Interviewer: The target is vitellogenin-1 (vit-1) from Caenorhabditis elegans, in a sequence that may cover just one domain: SVCKVQKNQIRTFDDVLYNTPLTTCYSLIAKDCSEEPTFAVLSKKTEKNSEEMIIKVIRGEQEIVAQLQNEEIRVKVDGKKILSEDYSAHQIERLGESDIVIELPEGEVRFDGYTIKTQLPSYSRKNQLCGLCGNNDDESTNEFYTSDNTETKDIEEFHRSYLLKNEECE

The starting binder is an antibody Fv, with each chain numbered sequentially: VH: EVQLVQSGAEVKKPGSSVKVSCKASGGTFSSYAISWVRQAPGQGLEWMGVIIPIFGKANYAQKFQGRVTITADESTSTAYMELSSLRSEDTAVYYCARGPSYRTTFDYWGQGTLVTVSS VL: NFMLTQPHSVSESPGKTVTISCTRSSGSIASDYVQWYQQRPGSAPTTVIYEDDQRPSGVPDRFSGSIDSSSNSASLTISGLKTEDEADYYCQSYDSSNHYWVFGGGTKLTVL

Backbone model:
């Protein structure tokens, strides 16, 4: 299953396409919401009117933040900038000047500054995923589950429940 | 402005547990790392563990593994630290502190919570 | 794992310069960033240096940090010492092998 985020749109793990204008506040893209979480993927826009994003991936005891800087991907692991020759030591693969793959325990995240692709096994963590990418339950319905696990058909309510709003972002 | 406000002082008996809260306001909570640090009377600072609330799984210092549980409630912007099987040497001021990631400096600290363990 | 060793106390006169050392017991001091915290009596700590030598907004430039690889230590230097600088100072670094923060034992600065 693949979830794709680009150009203010998300195609979920269950192949549902909808508009989600990300903001300069982080939103939860996808997360293992089991009792033993193994990963979380968050993203925000670099600027209000930009299609360029910053990604934050939490996996196990590591946090990876990546963004384009001067047309090259800049990666920080746990707050420290790392160079591309050190990527493999952190289970990160550089595919091009601005294109990387970040390994997950059972999948991967591909990011190029403008597109986030989260790929997970089809049956992995069925009904245990949460975030804007949905729960990966093989249902292509118009119903979504908010961050408090409430079923809704209101896409604005769904978006808001995963938005990490604060006074320093919009 | 960012504030971390902790629950009040507690007096506990040996063998019991304590749960200290840390409520954040005025800034980012869910995607930041919230650490717990304690300071025994006349002693230095000791890191206990950390959580990024949106992730929900805490990492603990080895010394406290098995006795400490760190959790977070995103709906109330509150982190918790529970320390079990209390001993007199657990008497300390317990601080919460925030930073943007696991290994970055703490940019804001709570006011501290005194926990006294006496028989 | 490693320890960070600081002098127990230091003292100096107003207007002078004091340096507080922070020596790492094993592995290189340069392996991870060093932070410095100031704690006045009865108060929570505050950051005065992060990432070895950076000052947070609001911290005077008379506070500086440095790394000395030959002695495997970090230093906090306070020039133009003021009575308000009287506090406890802690260094801190991350133990990447064991995944936890290490604090130094703390240094009490007295301004005479």
């Amino acid at each position: 299953s693949v979830c794709k985020v680009q150009k203010n749109q998300i195609r979920t793990f269950d192949d549902v396409l909808y508009n989600t204008p990300l903001t300069t506040c982080y939103s939860l893209i996808a997360k293992d919401c089991s009792e033993e979480p193994t990963f979380a993927v968050l993203s925000k826009k670099t600027e209000k009117n930009s299609e360029e994003m910053i990604i934050k991936v939490i996996r196990g005891e590591q946090e990876i933040v990546a963004q384009l800087q001067n047309e090259e991907i800049r990666v920080k692991v746990d707050g420290k900038k790392i160079l591309s020759e050190d990527y493999s030591a952190h289970q990160i693969e550089r595919l091009g000047e601005s294109d990387i793959v970040i390994e997950l325990p059972e999948g991967e995240v591909r990011f190029d500054g403008y597109t986030i692709k989260t790929q997970l096994p089809s049956y992995s963590r069925k009904n245990q995923l949460c975030g804007l990418c949905g729960n990966n339950d093989d249902e292509s319905t118009n119903e979504f589950y908010t961050s408090d696990n409430t079923e809704t058909k209101d896409i604005e309510e769904f978006h808001r429940s995963y938005l990490l709003k604060n006074e320093e972002c919009e | 402005e960012v504030q971390l406000v902790q629950s009040g002082a507690e007096v506990k008996k040996p063998g019991s547990s304590v749960k200290v809260s840390c409520k954040a306001s005025g800034g980012t909570f869910s995607s930041y790392a919230i650490s717990w640090v304690r300071q025994a009377p006349g002693q230095g600072l000791e890191w206990m563990g950390v959580i990024i609330p949106i992730f929900g799984k805490a990492n603990y210092a080895q010394k406290f593994q098995g006795r400490v549980t760190i959790t977070a409630d995103e709906s109330t912007s509150t982190a918790y630290m529970e320390l079990s099987s209390l001993r007199s040497e657990d008497t300390a001021v317990y601080y919460c502190a925030r930073g943007p990631s696991y290994r970055t400096t703490f940019d804001y600290w709570g006011q501290g919570t005194l926990v006294t363990v006496s028989s | 794992n490693f320890m960070l060793t600081q002098p127990h106390s230091v003292s100096e006169s107003p207007g002078k310069t004091v340096t507080i050392s922070c020596t790492r017991s094993s592995g290189s001091i340069a392996s991870d960033y060093v932070q410095w915290y100031q704690q006045r009596p009865g108060s929570a700590p505050t950051t005065v240096i992060y990432e070895d030598d950076q000052r947070p907004s609001g911290v005077p430039d008379r506070f500086s940090g440095s790394i000395d690889s030959s002695s495997n230590s970090a230093s906090l230097t306070i020039s133009g010492l003021k009575t308000e600088d009287e506090a406890d100072y802690y260094c801190q670094s991350y133990d990447s092998s064991n995944h936890y923060w290490v604090f130094g034992g703390g240094t009490k600065l007295t301004v005479l």

Where does it sit?

Designer: On target strands that carry Leu28, Leu42, Lys56, Ile58 and Glu63, and on loops that include Tyr26, Glu61, Asp78, Lys80 and the stretch from Leu164 to Cys169. All structures and binding effects here are computed, and it would take experiments to confirm them.

Interviewer: The first design has VH I52R, in CDR-H2. What happens?

Designer: The isoleucine rests against target Ile58. With arginine, predicted binding is essentially unchanged. The Ile58 contact survives, but the pose shifts, and new hydrogen bonds to the target's Asn166 to Glu168 stretch seem to offset those lost. The starting design remains the parent, the best design so far and the one being changed.

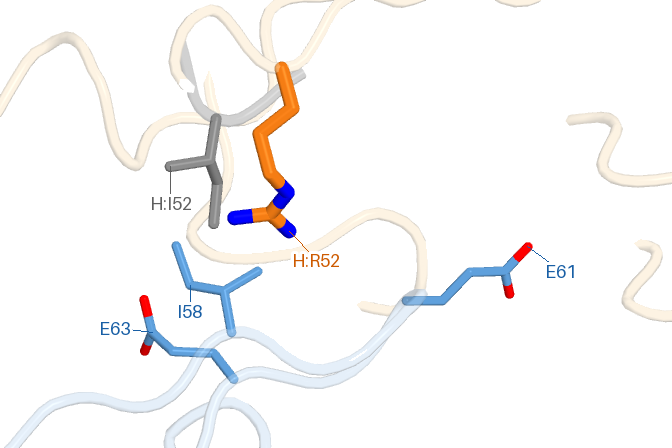
VH I52R near target Ile58, Glu61 and Glu63, with the old side chain gray, the new one orange and target residues blue. Only one of the repeated predictions is pictured each time, with dashes for its possible hydrogen bonds; the text counts only contacts that most of the models share.

Interviewer: What about VH A33V, in CDR-H1?

Designer: The alanine has no consistent contact with the target. The change is strongly disfavored by the calculation, and no reliable pose emerges. A branched side chain might crowd the neighboring loops in this parent, but that is a guess.

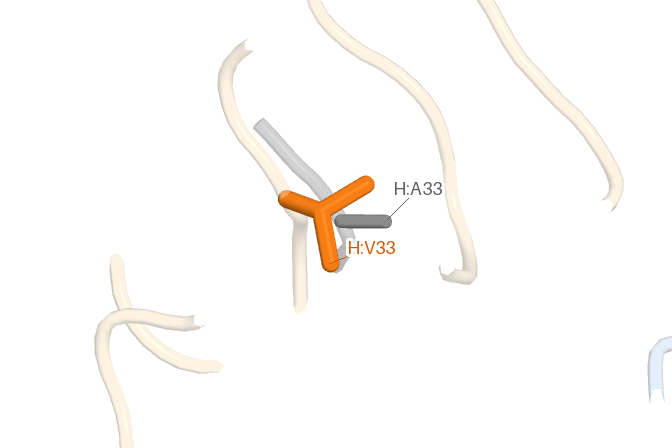
VH A33V, with no target residue near enough to be drawn.

Interviewer: And VH T28Y together with VH P100E?

Designer: VH Thr28 hydrogen-bonds to target Asn166, and VH Pro100 makes a backbone hydrogen bond to target Lys56. The predicted effect is neutral, so the parent stays. In a shifted pose, the tyrosine lies against target Tyr26, Leu164 and Asn166 and hydrogen-bonds to the Tyr26 backbone, while the glutamate lands near target Glu63, another negative charge. A gain and a penalty may be cancelling.

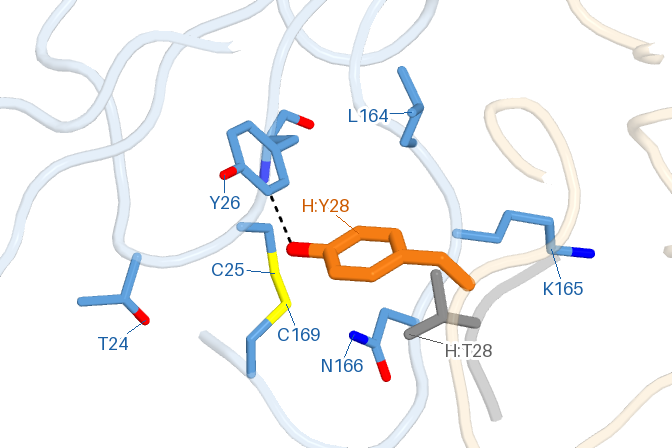
VH T28Y beside target Thr24 to Tyr26, Leu164 to Asn166, and Cys169.

Interviewer: How does VH S101N fare, in CDR-H3?

Designer: The serine touches target Asp78. Predicted binding is improved, and this design becomes the parent. Asparagine touches the same residue, and some contacts elsewhere disappear, including the backbone hydrogen bond from VH Ser31 to target Lys56, so the contacts don't explain the gain.

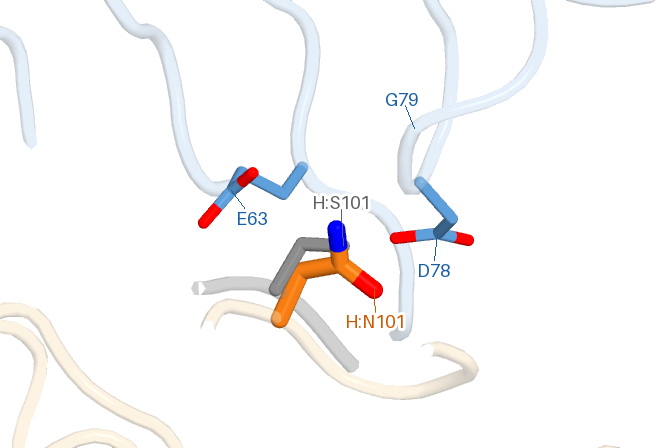
VH S101N with target Glu63, Asp78 and Gly79.

Interviewer: Next, VH S31Q with VH R103K?

Designer: VH Ser31 only grazes target Lys56, Glu63 and Leu164, and VH Arg103 leans on target Asp78. The pair is neither favored nor disfavored, and is not kept. Glutamine reaches target Tyr26 and Leu164, while lysine touches target Glu61 and forms a salt bridge with Asp78. VH Ile52 and Tyr102 both lose target Ile58, which may offset those additions.

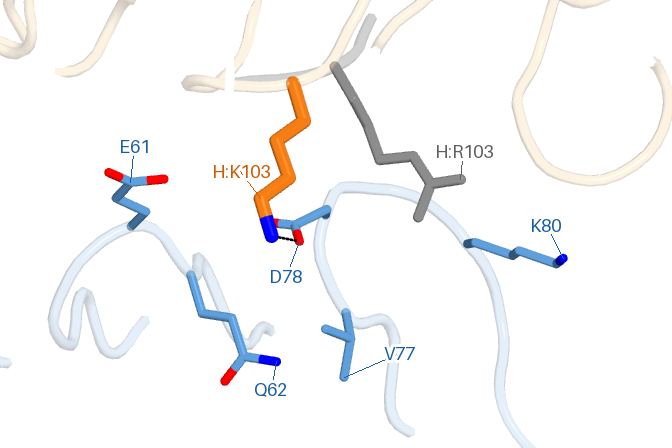
VH R103K among target Glu61, Gln62, Val77, Asp78 and Lys80.

Interviewer: What if VH G27K is combined with VH I52R?

Designer: The glycine makes no lasting target contact, and the isoleucine sits against target Ile58. Predicted binding is greatly reduced, with no trustworthy pose to inspect. Since VH I52R was neutral earlier, losing glycine's backbone freedom is a possible cause, but the parent differs now and neither change is isolated.

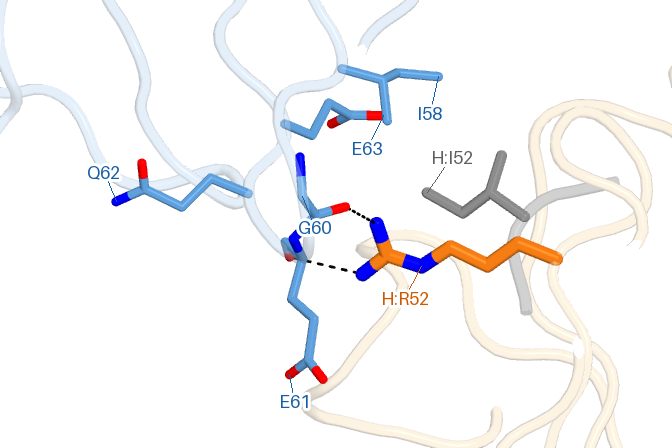
VH I52R with target Ile58 and Gly60 to Glu63.

Interviewer: On the other chain, what does VL S96Y do?

Designer: This CDR-L3 serine has no regular partner on the target. Predicted binding is about the same, so serine stays. The tyrosine reaches target His90, both packing and hydrogen-bonding there, while VH Asn101 loses target Asp78. A new contact at the rim need not bring a net gain.

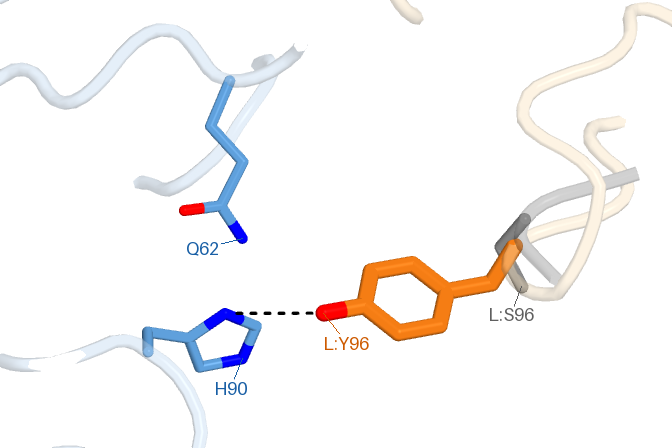
VL S96Y with target Gln62 and His90.

Interviewer: And VH S31L by itself?

Designer: The serine still just brushes target Lys56, Glu63 and Leu164. The predicted effect is strongly positive, making this the new parent. Leucine settles against target Tyr26 and Leu164, and VH Ile54 also reaches Leu164, although VH Ile52 slips away from target Ile58. Burial of nonpolar surface is the likely reason. Glutamine reached the same residues without a gain, which fits its polarity, though it came with another change.

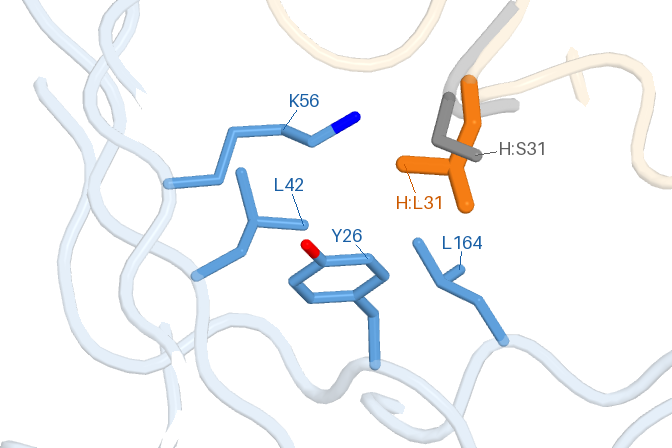
VH S31L among target Tyr26, Leu42, Lys56 and Leu164.

Interviewer: What does VH I52R do on this parent?

Designer: Here the isoleucine only skims target Ile58 and Glu63. The change is disfavored by the calculation. Arginine lies against Ile58 and forms a salt bridge with Glu63, but VH Leu31 trades target Tyr26 for Leu42 and Lys56, and VH Ile54 loses target Leu28 and Leu164. The salt bridge apparently does not repay the disturbed packing.

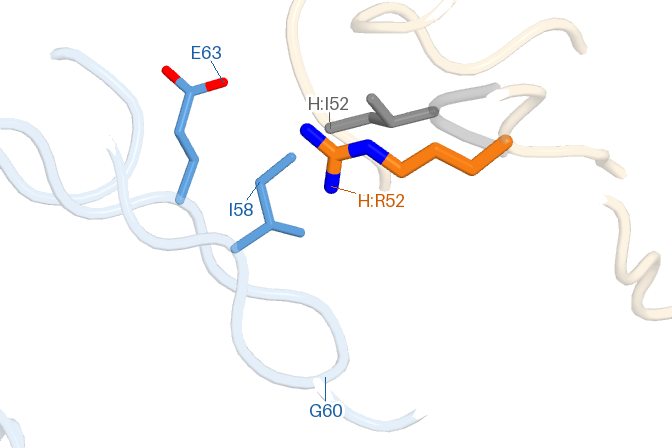
VH I52R with target Ile58, Gly60 and Glu63.

Interviewer: Take VH L31I, VL D53N and VL S96R together. What follows?

Designer: The leucine contacts target Tyr26 and Leu164, while neither VL residue holds a target contact. Predicted binding is reduced. Isoleucine keeps Tyr26 but loses Leu164, VL Asn53 remains unengaged, and VL Arg96 comes near the like charge of target Lys80. Poorer packing and repulsion could both contribute.

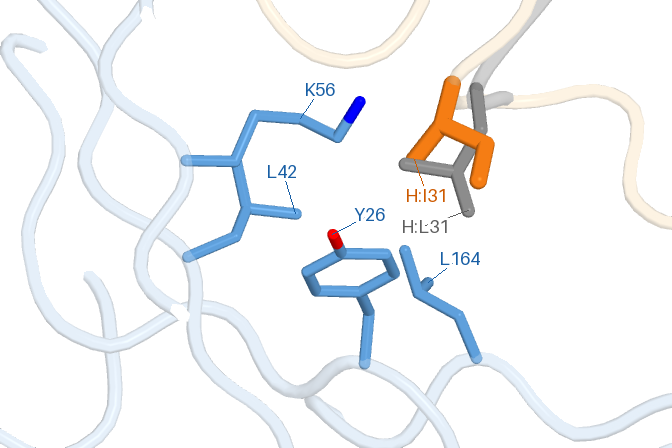
VH L31I with target Tyr26, Leu42, Lys56 and Leu164.

Interviewer: And VH L31I alone?

Designer: It replaces the same leucine against target Tyr26 and Leu164, and the predicted effect is slightly negative. Again Leu164 is lost, by both VH Ile31 and Ile54, as is the backbone hydrogen bond from VH Phe55 to target Lys31. Isoleucine branches closer to the backbone, so shape seems to matter as well as hydrophobicity. The milder loss suggests that the VL pair added a cost of its own.

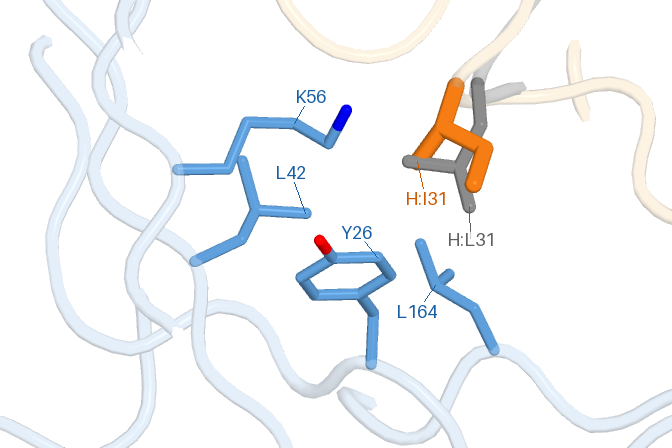
VH L31I beside target Tyr26, Leu42, Lys56 and Leu164.

Interviewer: How about VH L31T, VH A33V and VL D53Y?

Designer: Of the old residues, only the leucine steadily engages the target, at Tyr26 and Leu164. The calculation strongly disfavors this design. The pose shifts, and threonine instead meets target Leu42, Lys56 and Ile58, hydrogen-bonding to Lys56. The valine and tyrosine find no stable partner. Leaving the Tyr26 and Leu164 patch probably hurts, but VH A33V was damaging alone, so the blame cannot be assigned.

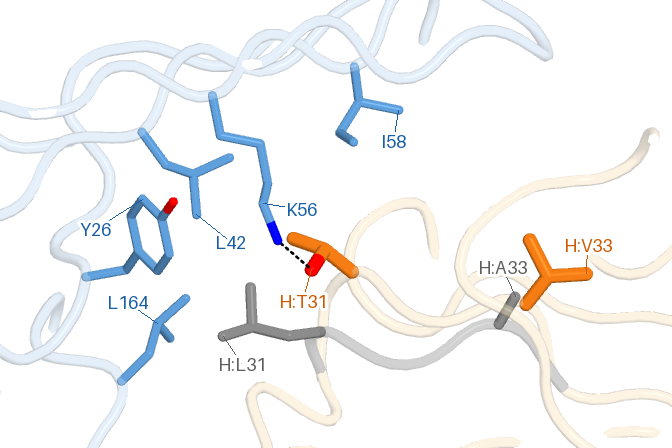
VH L31T and A33V with target Tyr26, Leu42, Lys56, Ile58 and Leu164.

Interviewer: What comes of T28Y, A33V, I52R and G99S, all in VH?

Designer: VH Thr28 hydrogen-bonds to target Asn166, VH Ile52 grazes target Ile58 and Glu63, and the alanine and glycine have no steady contacts. Predicted binding is improved, and this design becomes the parent. Tyrosine lies against target Tyr26, Leu164 and Asn166 and hydrogen-bonds to the Tyr26 backbone. Arginine meets target Ile58 and forms its salt bridge with Glu63.

As with VH I52R alone, VH Leu31 moves from target Tyr26 toward Leu42 and Lys56, but now VH Tyr28 covers Tyr26, which may make the move affordable. VH Val33 and Ser99 hold no target contact, so the contacts don't show why valine is tolerated here. The credit belongs to the combination.

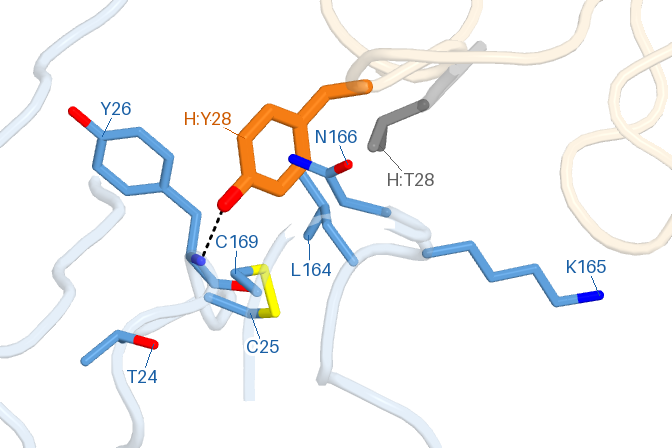
VH T28Y with target Thr24 to Tyr26, Leu164 to Asn166, and Cys169.

Interviewer: And VH G27S?

Designer: The glycine lightly touches target Lys165 and Asn166. Predicted binding is effectively unchanged, so the parent stays. Serine rests on Asn166 and hydrogen-bonds to the backbone of target Glu167, but VH Ser30 loses target Leu164 and VH Phe55 loses target Lys31, perhaps an even trade.

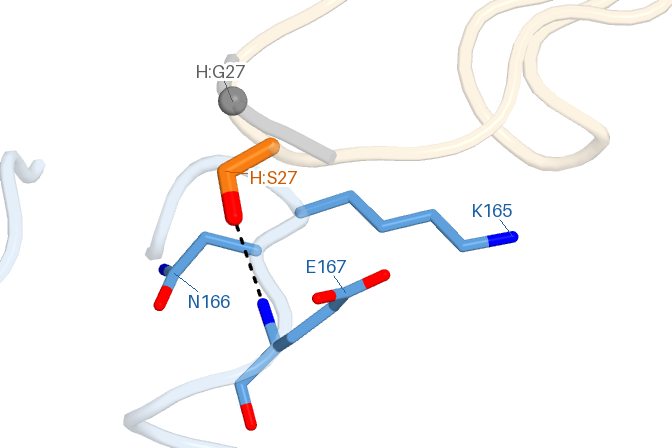
VH G27S with target Lys165, Asn166 and Glu167.

Interviewer: Which design is best overall?

Designer: The one carrying VH T28Y, S31L, A33V, I52R, G99S and S101N. Its predicted binding is greatly improved over the start, and its interface is modelled with confidence. Its sequence is: VH: EVQLVQSGAEVKKPGSSVKVSCKASGGYFSLYVISWVRQAPGQGLEWMGVIRPIFGKANYAQKFQGRVTITADESTSTAYMELSSLRSEDTAVYYCARSPNYRTTFDYWGQGTLVTVSS VL: NFMLTQPHSVSESPGKTVTISCTRSSGSIASDYVQWYQQRPGSAPTTVIYEDDQRPSGVPDRFSGSIDSSSNSASLTISGLKTEDEADYYCQSYDSSNHYWVFGGGTKLTVL

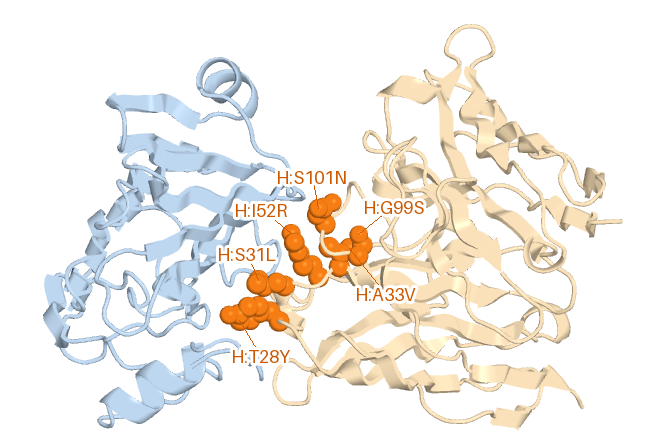
The whole final complex, with the target pale blue, the binder pale orange and the side chains that differ from the start as orange spheres.

Interviewer: So what does this target want from a binder?

Designer: The predictions favor nonpolar cover over target Tyr26, Leu42 and Leu164. The clearest evidence is for leucine at VH 31, with an aromatic ring at VH 28 supported only in combination. VH Ile54 and Phe55, never varied, supply further hydrophobic contact over target Leu42, Phe39 and Ile58.

Around that patch, the favored model has complementary polar groups. VH Asn101 hydrogen-bonds to the backbone of target Asp78. VH Arg52, Lys57 and Arg103 pair with target Glu63, Glu36 and Glu61 respectively. VL Tyr94 and His99 also hydrogen-bond to target Glu61, and VL Glu51 pairs with target Lys80.

The predictions argue against beta-branched residues at VH 31 and, less certainly, against lysine at VH 27 or like charges near target Glu63 and Lys80. Valine at VH 33 and arginine at VH 52 are best avoided as lone changes, since they are favored only as part of the set with VH Tyr28 and Ser99.